Engineer: What is the target?

Analyst: It is a hypoxanthine phosphoribosyltransferase from Bacteroidota, a purine salvage enzyme, and the sequence may cover just one domain. The site spans a helix, nearby strands and their surrounding loops.

Engineer: The target sequence is: MAGNELQNVIKVIDKEFEKFISAGEIQQRIKQIATQMNTELAGKNPVFLCVLNGAFFFASDLLKEIEFPCEISFVKVSSYSGMQSTGQAKTLLGLDENLRGRNVVVLEDIVDTGFTMTKLIEMLLEVGAESVKVATLILKPTALKHKVDLHYTGFEVADDFLVGYGLDYNKQGRNYKHIYKLKSA

The starting design is a 71-residue minibinder: SMTIEEGLRELISRLERADVVSDEEFFELGNRMAVLHRKVQEAGENASPEDRRLLDRAWDLLMEVYARSSQ

Predicted complex (target, then binder):
């Protein structure tokens, strides 16, 4: 991760952001989620599905705390946003194995409206996943427009614009240990 | 086939040589990491401290490649 952890305010392109959730708070919350997962998911042989690009830091730190054998796969949002069939879903999700009968845990950086997450859950169930659970680092509950069953939530936040720890503004600003929010004018 | 340690050292060498990688290359590196991560978990107490240390190092390097390639 980037070494700008001492700055309380950063500039990303044309905007200023202020420190909002510290690296320490993030790591503490991730350990709490992992403890819950180690209790609930041991013995279920889950597949963790990391949604790139934003979720990679969250997934990396979380999976280091998982104490049971699990499988890890990666998918990018663009890979499933146009899918027309189950065969296309398997190919475009980049999975080397059949998800049929598997317990899938989706790892996301942020859920706001829930639309993209709802579509992903539908596709995973269509390809035969036994269950689909969702873990998101950030939830914006006031932005939520679709019912999403979120099993693990890191932080519930107001409808602020965020960067850092994988979250970006125009593909920049991901590379910080803290999460920052757009400064008020 | 390759031992866990040999696999991890090979992956680390690839990651140390990488700079900015394409999405396809990153997925391939991530998939190799996922296989090795699971092997260390399945080895349990048979995984040496060196295997665990190399796994941690490999994750750190993969995060650095991600950071460079997503900027």

How do we judge edits to the binder?

Analyst: All structures and binding outcomes here are computed predictions, with no experimental measurement behind them. Each round is compared with the running best, initially the starting design, whose second and third helices face the target.

Engineer: The first round makes F26M and W59D. What do those residues touch?

Analyst: In the second helix, Phe26 rests on the target's Leu52 and Phe56. In the third, Trp59 lies against target Phe56, Ser60 and Lys64. The pair is predicted to impair binding severely and is dropped. No reliable pose emerges. Losing both aromatic rings probably strips away nonpolar packing, though the effects can't be separated.

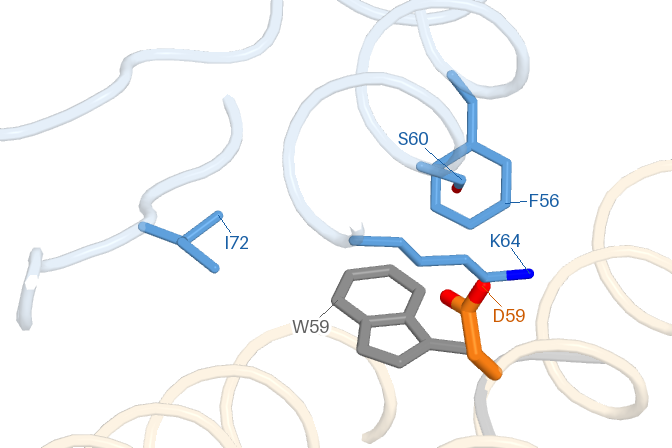
W59D near target Phe56, Ser60 and Lys64, overlaid on the earlier pose, with the old side chain gray, the new one orange and target residues blue. Only one of the repeated predictions is pictured each time, with dashes for its possible hydrogen bonds; the text follows the consensus of the predictions, so the two can differ.

Engineer: What about F27L with Y66R?

Analyst: Phe27 contacts the target's Leu52 and Lys76. Tyr66, in the third helix, covers target Asn53, Phe56 and Phe57 and hydrogen-bonds to the Asn53 backbone. These edits are predicted to impair binding greatly, so neither stays. The binder has no dependable placement. Arginine's charge may suit that aromatic patch poorly, but Leu27 could also be responsible.

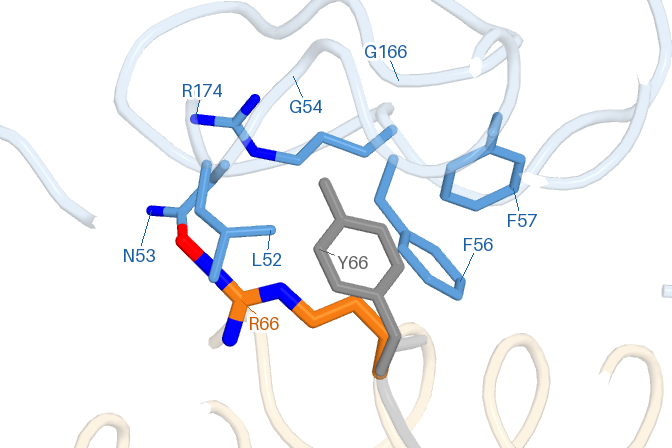
Y66R beside target Asn53, Phe56 and Phe57.

Engineer: And F27Y with G30L?

Analyst: Phe27 again starts on target Leu52 and Lys76, while Gly30, a turn further along, only grazes target Phe74. The combination is predicted to improve binding and becomes the running best. Tyr27 just brushes Phe74, whereas Leu30 packs against both Phe56 and Phe74. Leucine may fill space that glycine leaves empty, although neither edit is tested alone.

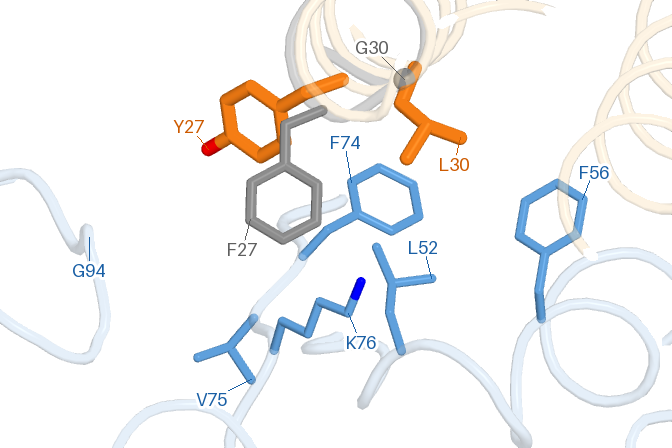
F27Y and G30L among target Leu52, Phe56, Phe74 and Lys76.

Engineer: Next is Y66L by itself. What is at stake?

Analyst: Tyrosine's hydrogen bond to the target's Asn53 backbone, and its packing on Asn53, Phe56 and Phe57. The swap is predicted to improve binding, and it carries forward. Leu66 keeps the packing on Asn53 and Phe56, while binder Tyr27 gains a hydrogen bond to the backbone of target Lys76. Position 66 seems to need a nonpolar surface more than a hydroxyl.

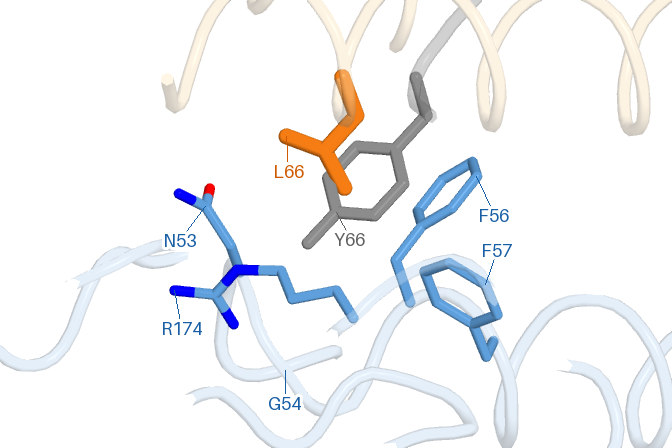
Y66L with target Asn53, Phe56 and Phe57.

Engineer: How do L30I and R38I fare together?

Analyst: Leu30 sits against target Leu52, Phe56 and Phe74. Further along that helix, Arg38 packs against target Cys70 and forms a salt bridge with Glu71. Binding is predicted to be badly impaired, and both edits are discarded. No convincing complex forms. Isoleucine can't replace the salt bridge, and its branching near the backbone is less favorable in a helix, so either edit could matter.

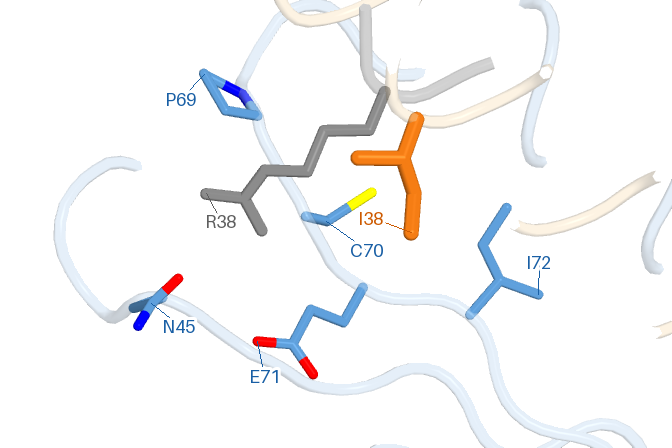
R38I near target Cys70, Glu71 and Ile72.

Engineer: What does W59Q do alone?

Analyst: Trp59 currently spans the target's Phe56, Ser60, Leu63 and Lys64. Glutamine there is predicted to impair binding sharply, so tryptophan stays. The pose becomes uncertain. Since this edit is isolated, it suggests that the broad ring anchors the binder in a way a smaller polar side chain can't.

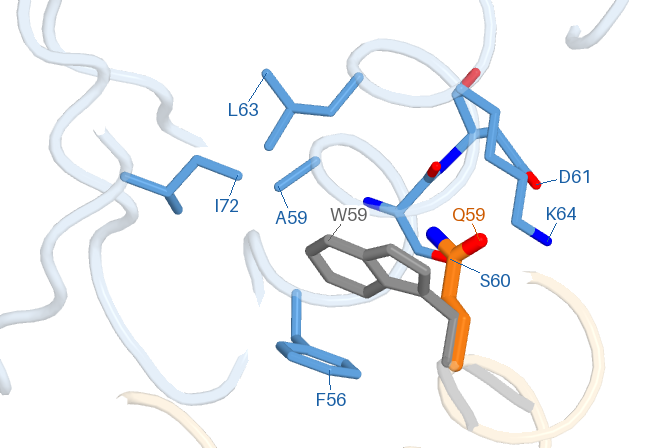
W59Q overlaid on the earlier pose, beside target Phe56, Ser60, Leu63 and Lys64.

Engineer: Then come Q41E and M63A.

Analyst: Gln41, late in the second helix, hydrogen-bonds to the backbone of target Ile66, Phe68 and Cys70. Met63, in the third, lies on target Phe56 and Phe57. Together they are predicted to impair binding heavily and are set aside. Glu41 merely rests on Phe68, and Ala63 reaches only Phe56. Glutamate can't donate hydrogen bonds to backbone carbonyls, and alanine covers less surface, so both plausibly contribute.

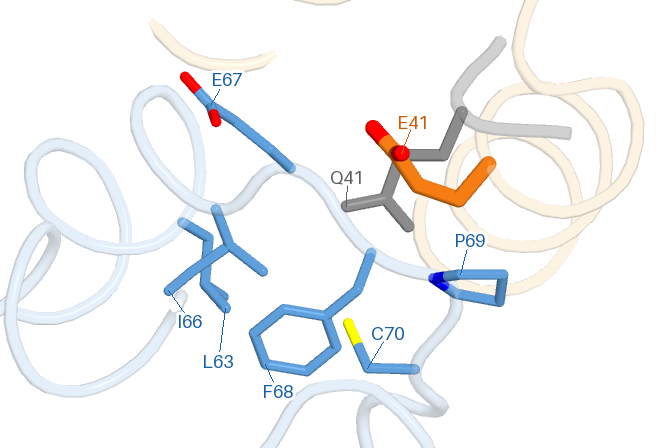
Q41E alongside target Ile66, Phe68, Pro69 and Cys70.

Engineer: What happens with the charge reversal D23K?

Analyst: Asp23, at the start of the second helix, forms a salt bridge with target Lys76. The reversal is predicted to impair binding drastically and isn't kept. The binder finds no trustworthy position, likely because an attraction gives way to repulsion between lysines.

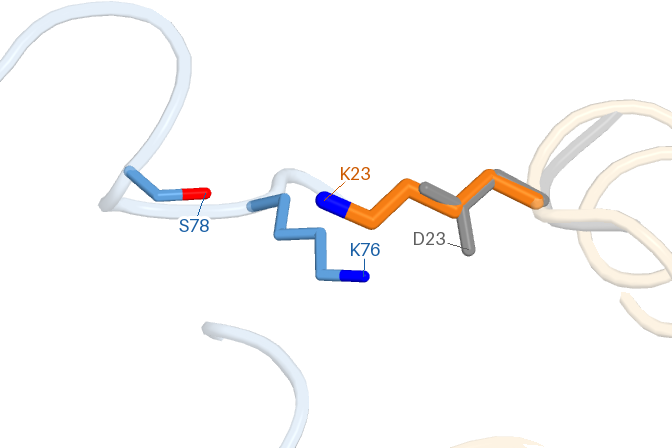
D23K overlaid on the earlier pose, near target Lys76 and Ser78.

Engineer: And L66F?

Analyst: Leu66 touches the target's Asn53 and Phe56. With phenylalanine, binding is predicted to improve, giving a new running best. Phe66 holds those contacts and also reaches Phe57, although binder Tyr27 loses its backbone hydrogen bond. The ring probably restores tyrosine's coverage without a hydroxyl to accommodate.

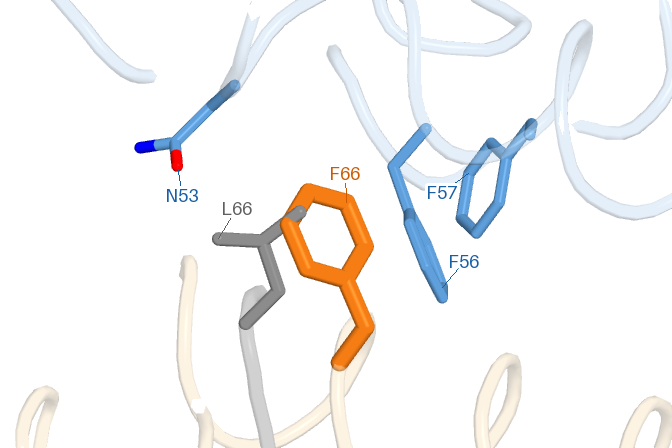
L66F against target Asn53, Phe56 and Phe57.

Engineer: The next round pairs A34K with D56A.

Analyst: Ala34, midway along the second helix, packs against target Ile72. The binder's Asp56, in the third helix, skims target Lys64. This pair is predicted to impair binding and is left out. Lys34 adds a hydrogen bond to the Ile72 backbone and contact with Phe74, while Ala56 still skims Lys64. Binder Asp60 also ends up near target Asp61, so repulsion may offset those gains.

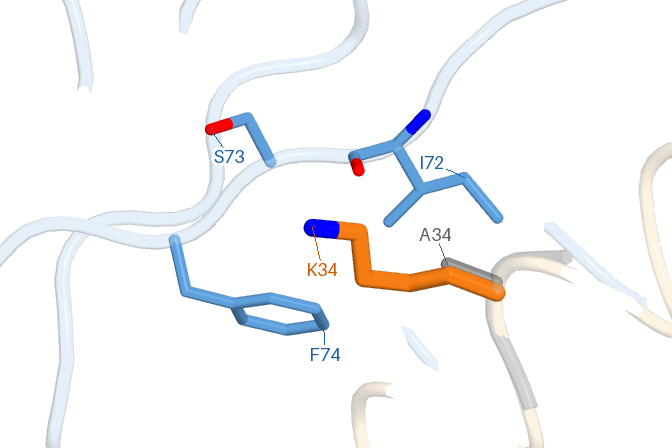
A34K beside target Ile72, Ser73 and Phe74.

Engineer: What about P49A with Q71M?

Analyst: Pro49, in the third helix, has no lasting target contact. Gln71, at the binder's tail, lightly touches target Lys171 and Asn175. The prediction is that they impair binding, so the running best stands. Ala49 stays clear of the target, and Met71 only brushes Asn53, Lys171 and Arg174. These contacts don't explain the loss.

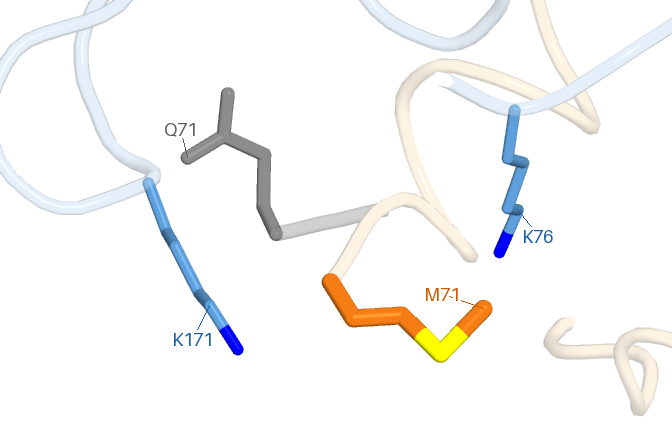
Q71M near target Lys76 and Lys171, with the old binder overlaid on the new pose.

Engineer: And if A34K is combined with Q71M?

Analyst: Ala34 starts on target Ile72, and Gln71 at the fringe by target Lys171 and Asn175. This combination is also predicted to impair binding and is dropped. Lys34 again bonds to the Ile72 backbone and reaches Phe74, while Met71 makes only glancing contacts. Binder His37 and Arg38 lose hydrogen bonds, perhaps because lysine disturbs how their helix sits.

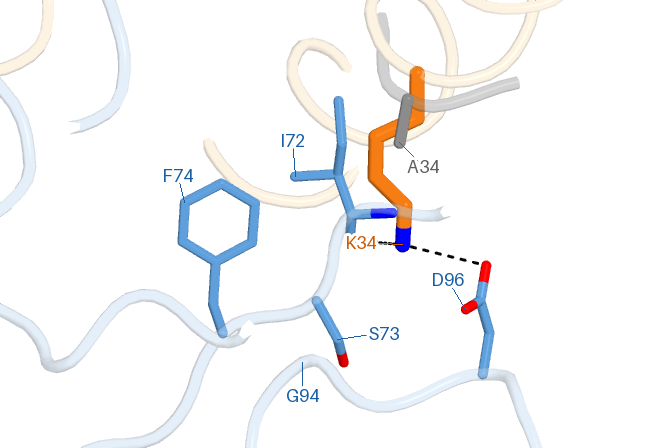
A34K with target Ile72, Phe74 and Asp96.

Engineer: What does A34K do without a partner?

Analyst: It replaces just the methyl group facing target Ile72. That is predicted to impair binding strongly, so alanine remains. Lys34 packs against Ile72 and Phe74 but makes no backbone hydrogen bond. A long, charged side chain seems ill suited to this close, nonpolar spot despite touching more of it. Why the paired versions suffer less is unclear.

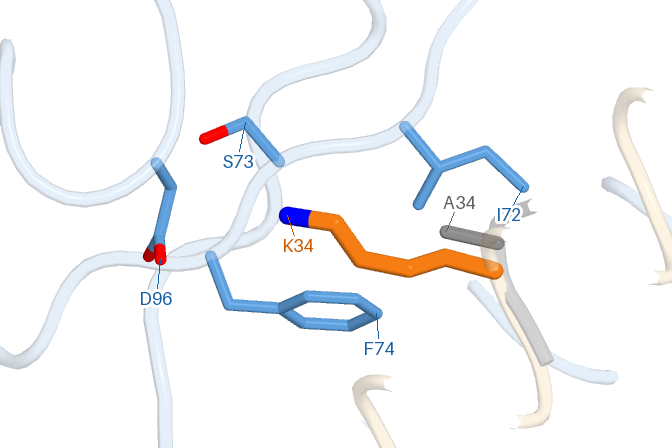
A34K facing target Ile72, Ser73 and Phe74.

Engineer: How about the neighboring edit, M33F?

Analyst: Met33 makes no persistent contact with the target. Phenylalanine is predicted to impair binding and isn't adopted. Phe33 hardly reaches target Ile72, while binder Asp23 trades its salt bridge for a hydrogen bond to target Asn53. The ring may nudge the helix without adding useful packing.

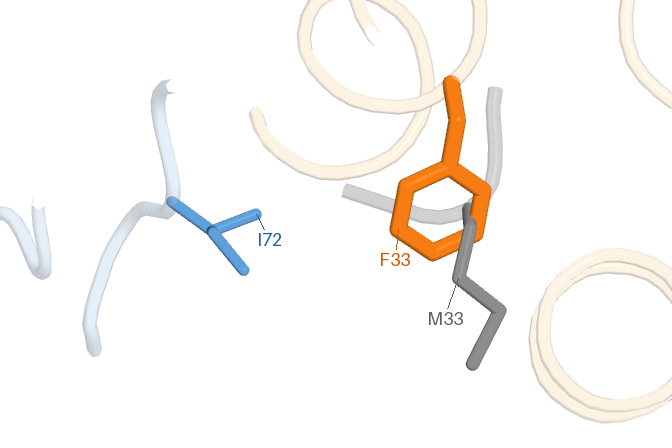
M33F near target Ile72.

Engineer: What comes of E42Q?

Analyst: Glu42, near the end of the second helix, leans on target Pro69. Binding is predicted to be impaired, so this edit goes no further. Gln42 touches Pro69 only faintly, a small difference that doesn't clearly account for the result.

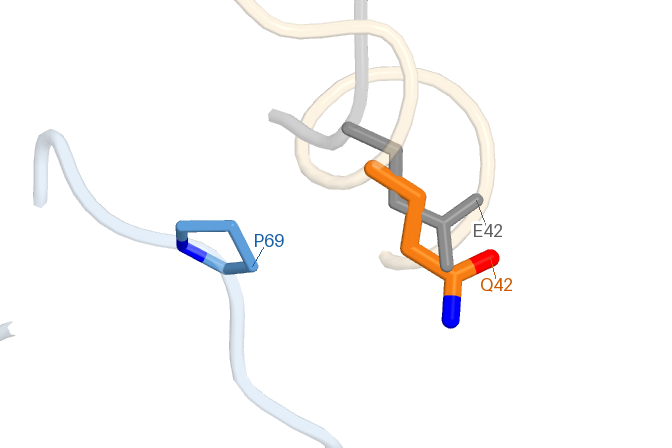
E42Q beside target Pro69.

Engineer: And L30A with E42A?

Analyst: Leu30 lies against target Phe56 and Phe74, and Glu42 against target Pro69. The two alanines are predicted to improve binding, and both are kept. The pose shifts: Ala30 touches Phe74, Ala42 leaves the interface, and binder Phe26 and Tyr27 gain packing on target Leu52 and Phe74, respectively. Asp23 swaps its salt bridge for a hydrogen bond to target Asn53. Smaller side chains may let the helix settle differently, though neither edit can take sole credit.

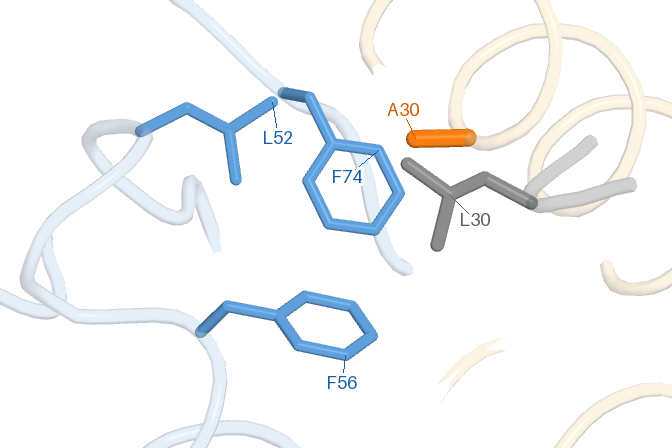
L30A among target Leu52, Phe56 and Phe74.

Engineer: Which design is best overall?

Analyst: That last one, which differs from the start by F27Y, G30A, E42A and Y66F. It is predicted to improve binding greatly over the start, and its modelled interface is confident.

Its sequence is: SMTIEEGLRELISRLERADVVSDEEFYELANRMAVLHRKVQAAGENASPEDRRLLDRAWDLLMEVFARSSQ

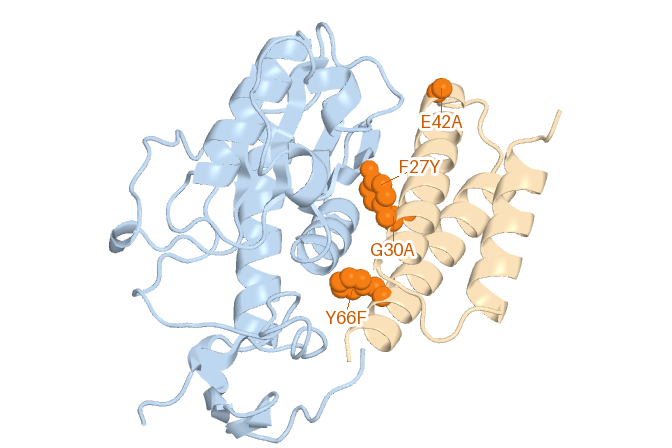
The final complex, with the target pale blue, the binder pale orange and side chains that differ from the start as orange spheres.

Engineer: So what does this target want from a binder?

Analyst: The predictions favor nonpolar coverage around the target's Phe56. The binder's Phe26, Leu62, Met63 and Phe66 supply it, with Trp59 alongside on target Ser60, Leu63 and Ile72. Single edits support tryptophan at 59 and, at 66, phenylalanine over leucine or tyrosine.

Along the target's strands, they favor an aromatic residue at binder position 27, where tyrosine ends up spanning Leu52 and Phe74 through Lys76, and small residues at 30 and 34, facing Phe74 and Ile72. Leucine at 30 also works in the earlier pose.

Polar contacts border this core. In the final model, binder Asp23 hydrogen-bonds to target Asn53, while Arg38 hydrogen-bonds to target Ile72 and Ser73 and forms a salt bridge with Glu97.

The predictions disfavor lysine at binder position 23 or 34, phenylalanine at 33, glutamine at 42 and smaller polar residues at 59. Extra contacts alone don't make a better design here, and fit across both helices appears to matter more.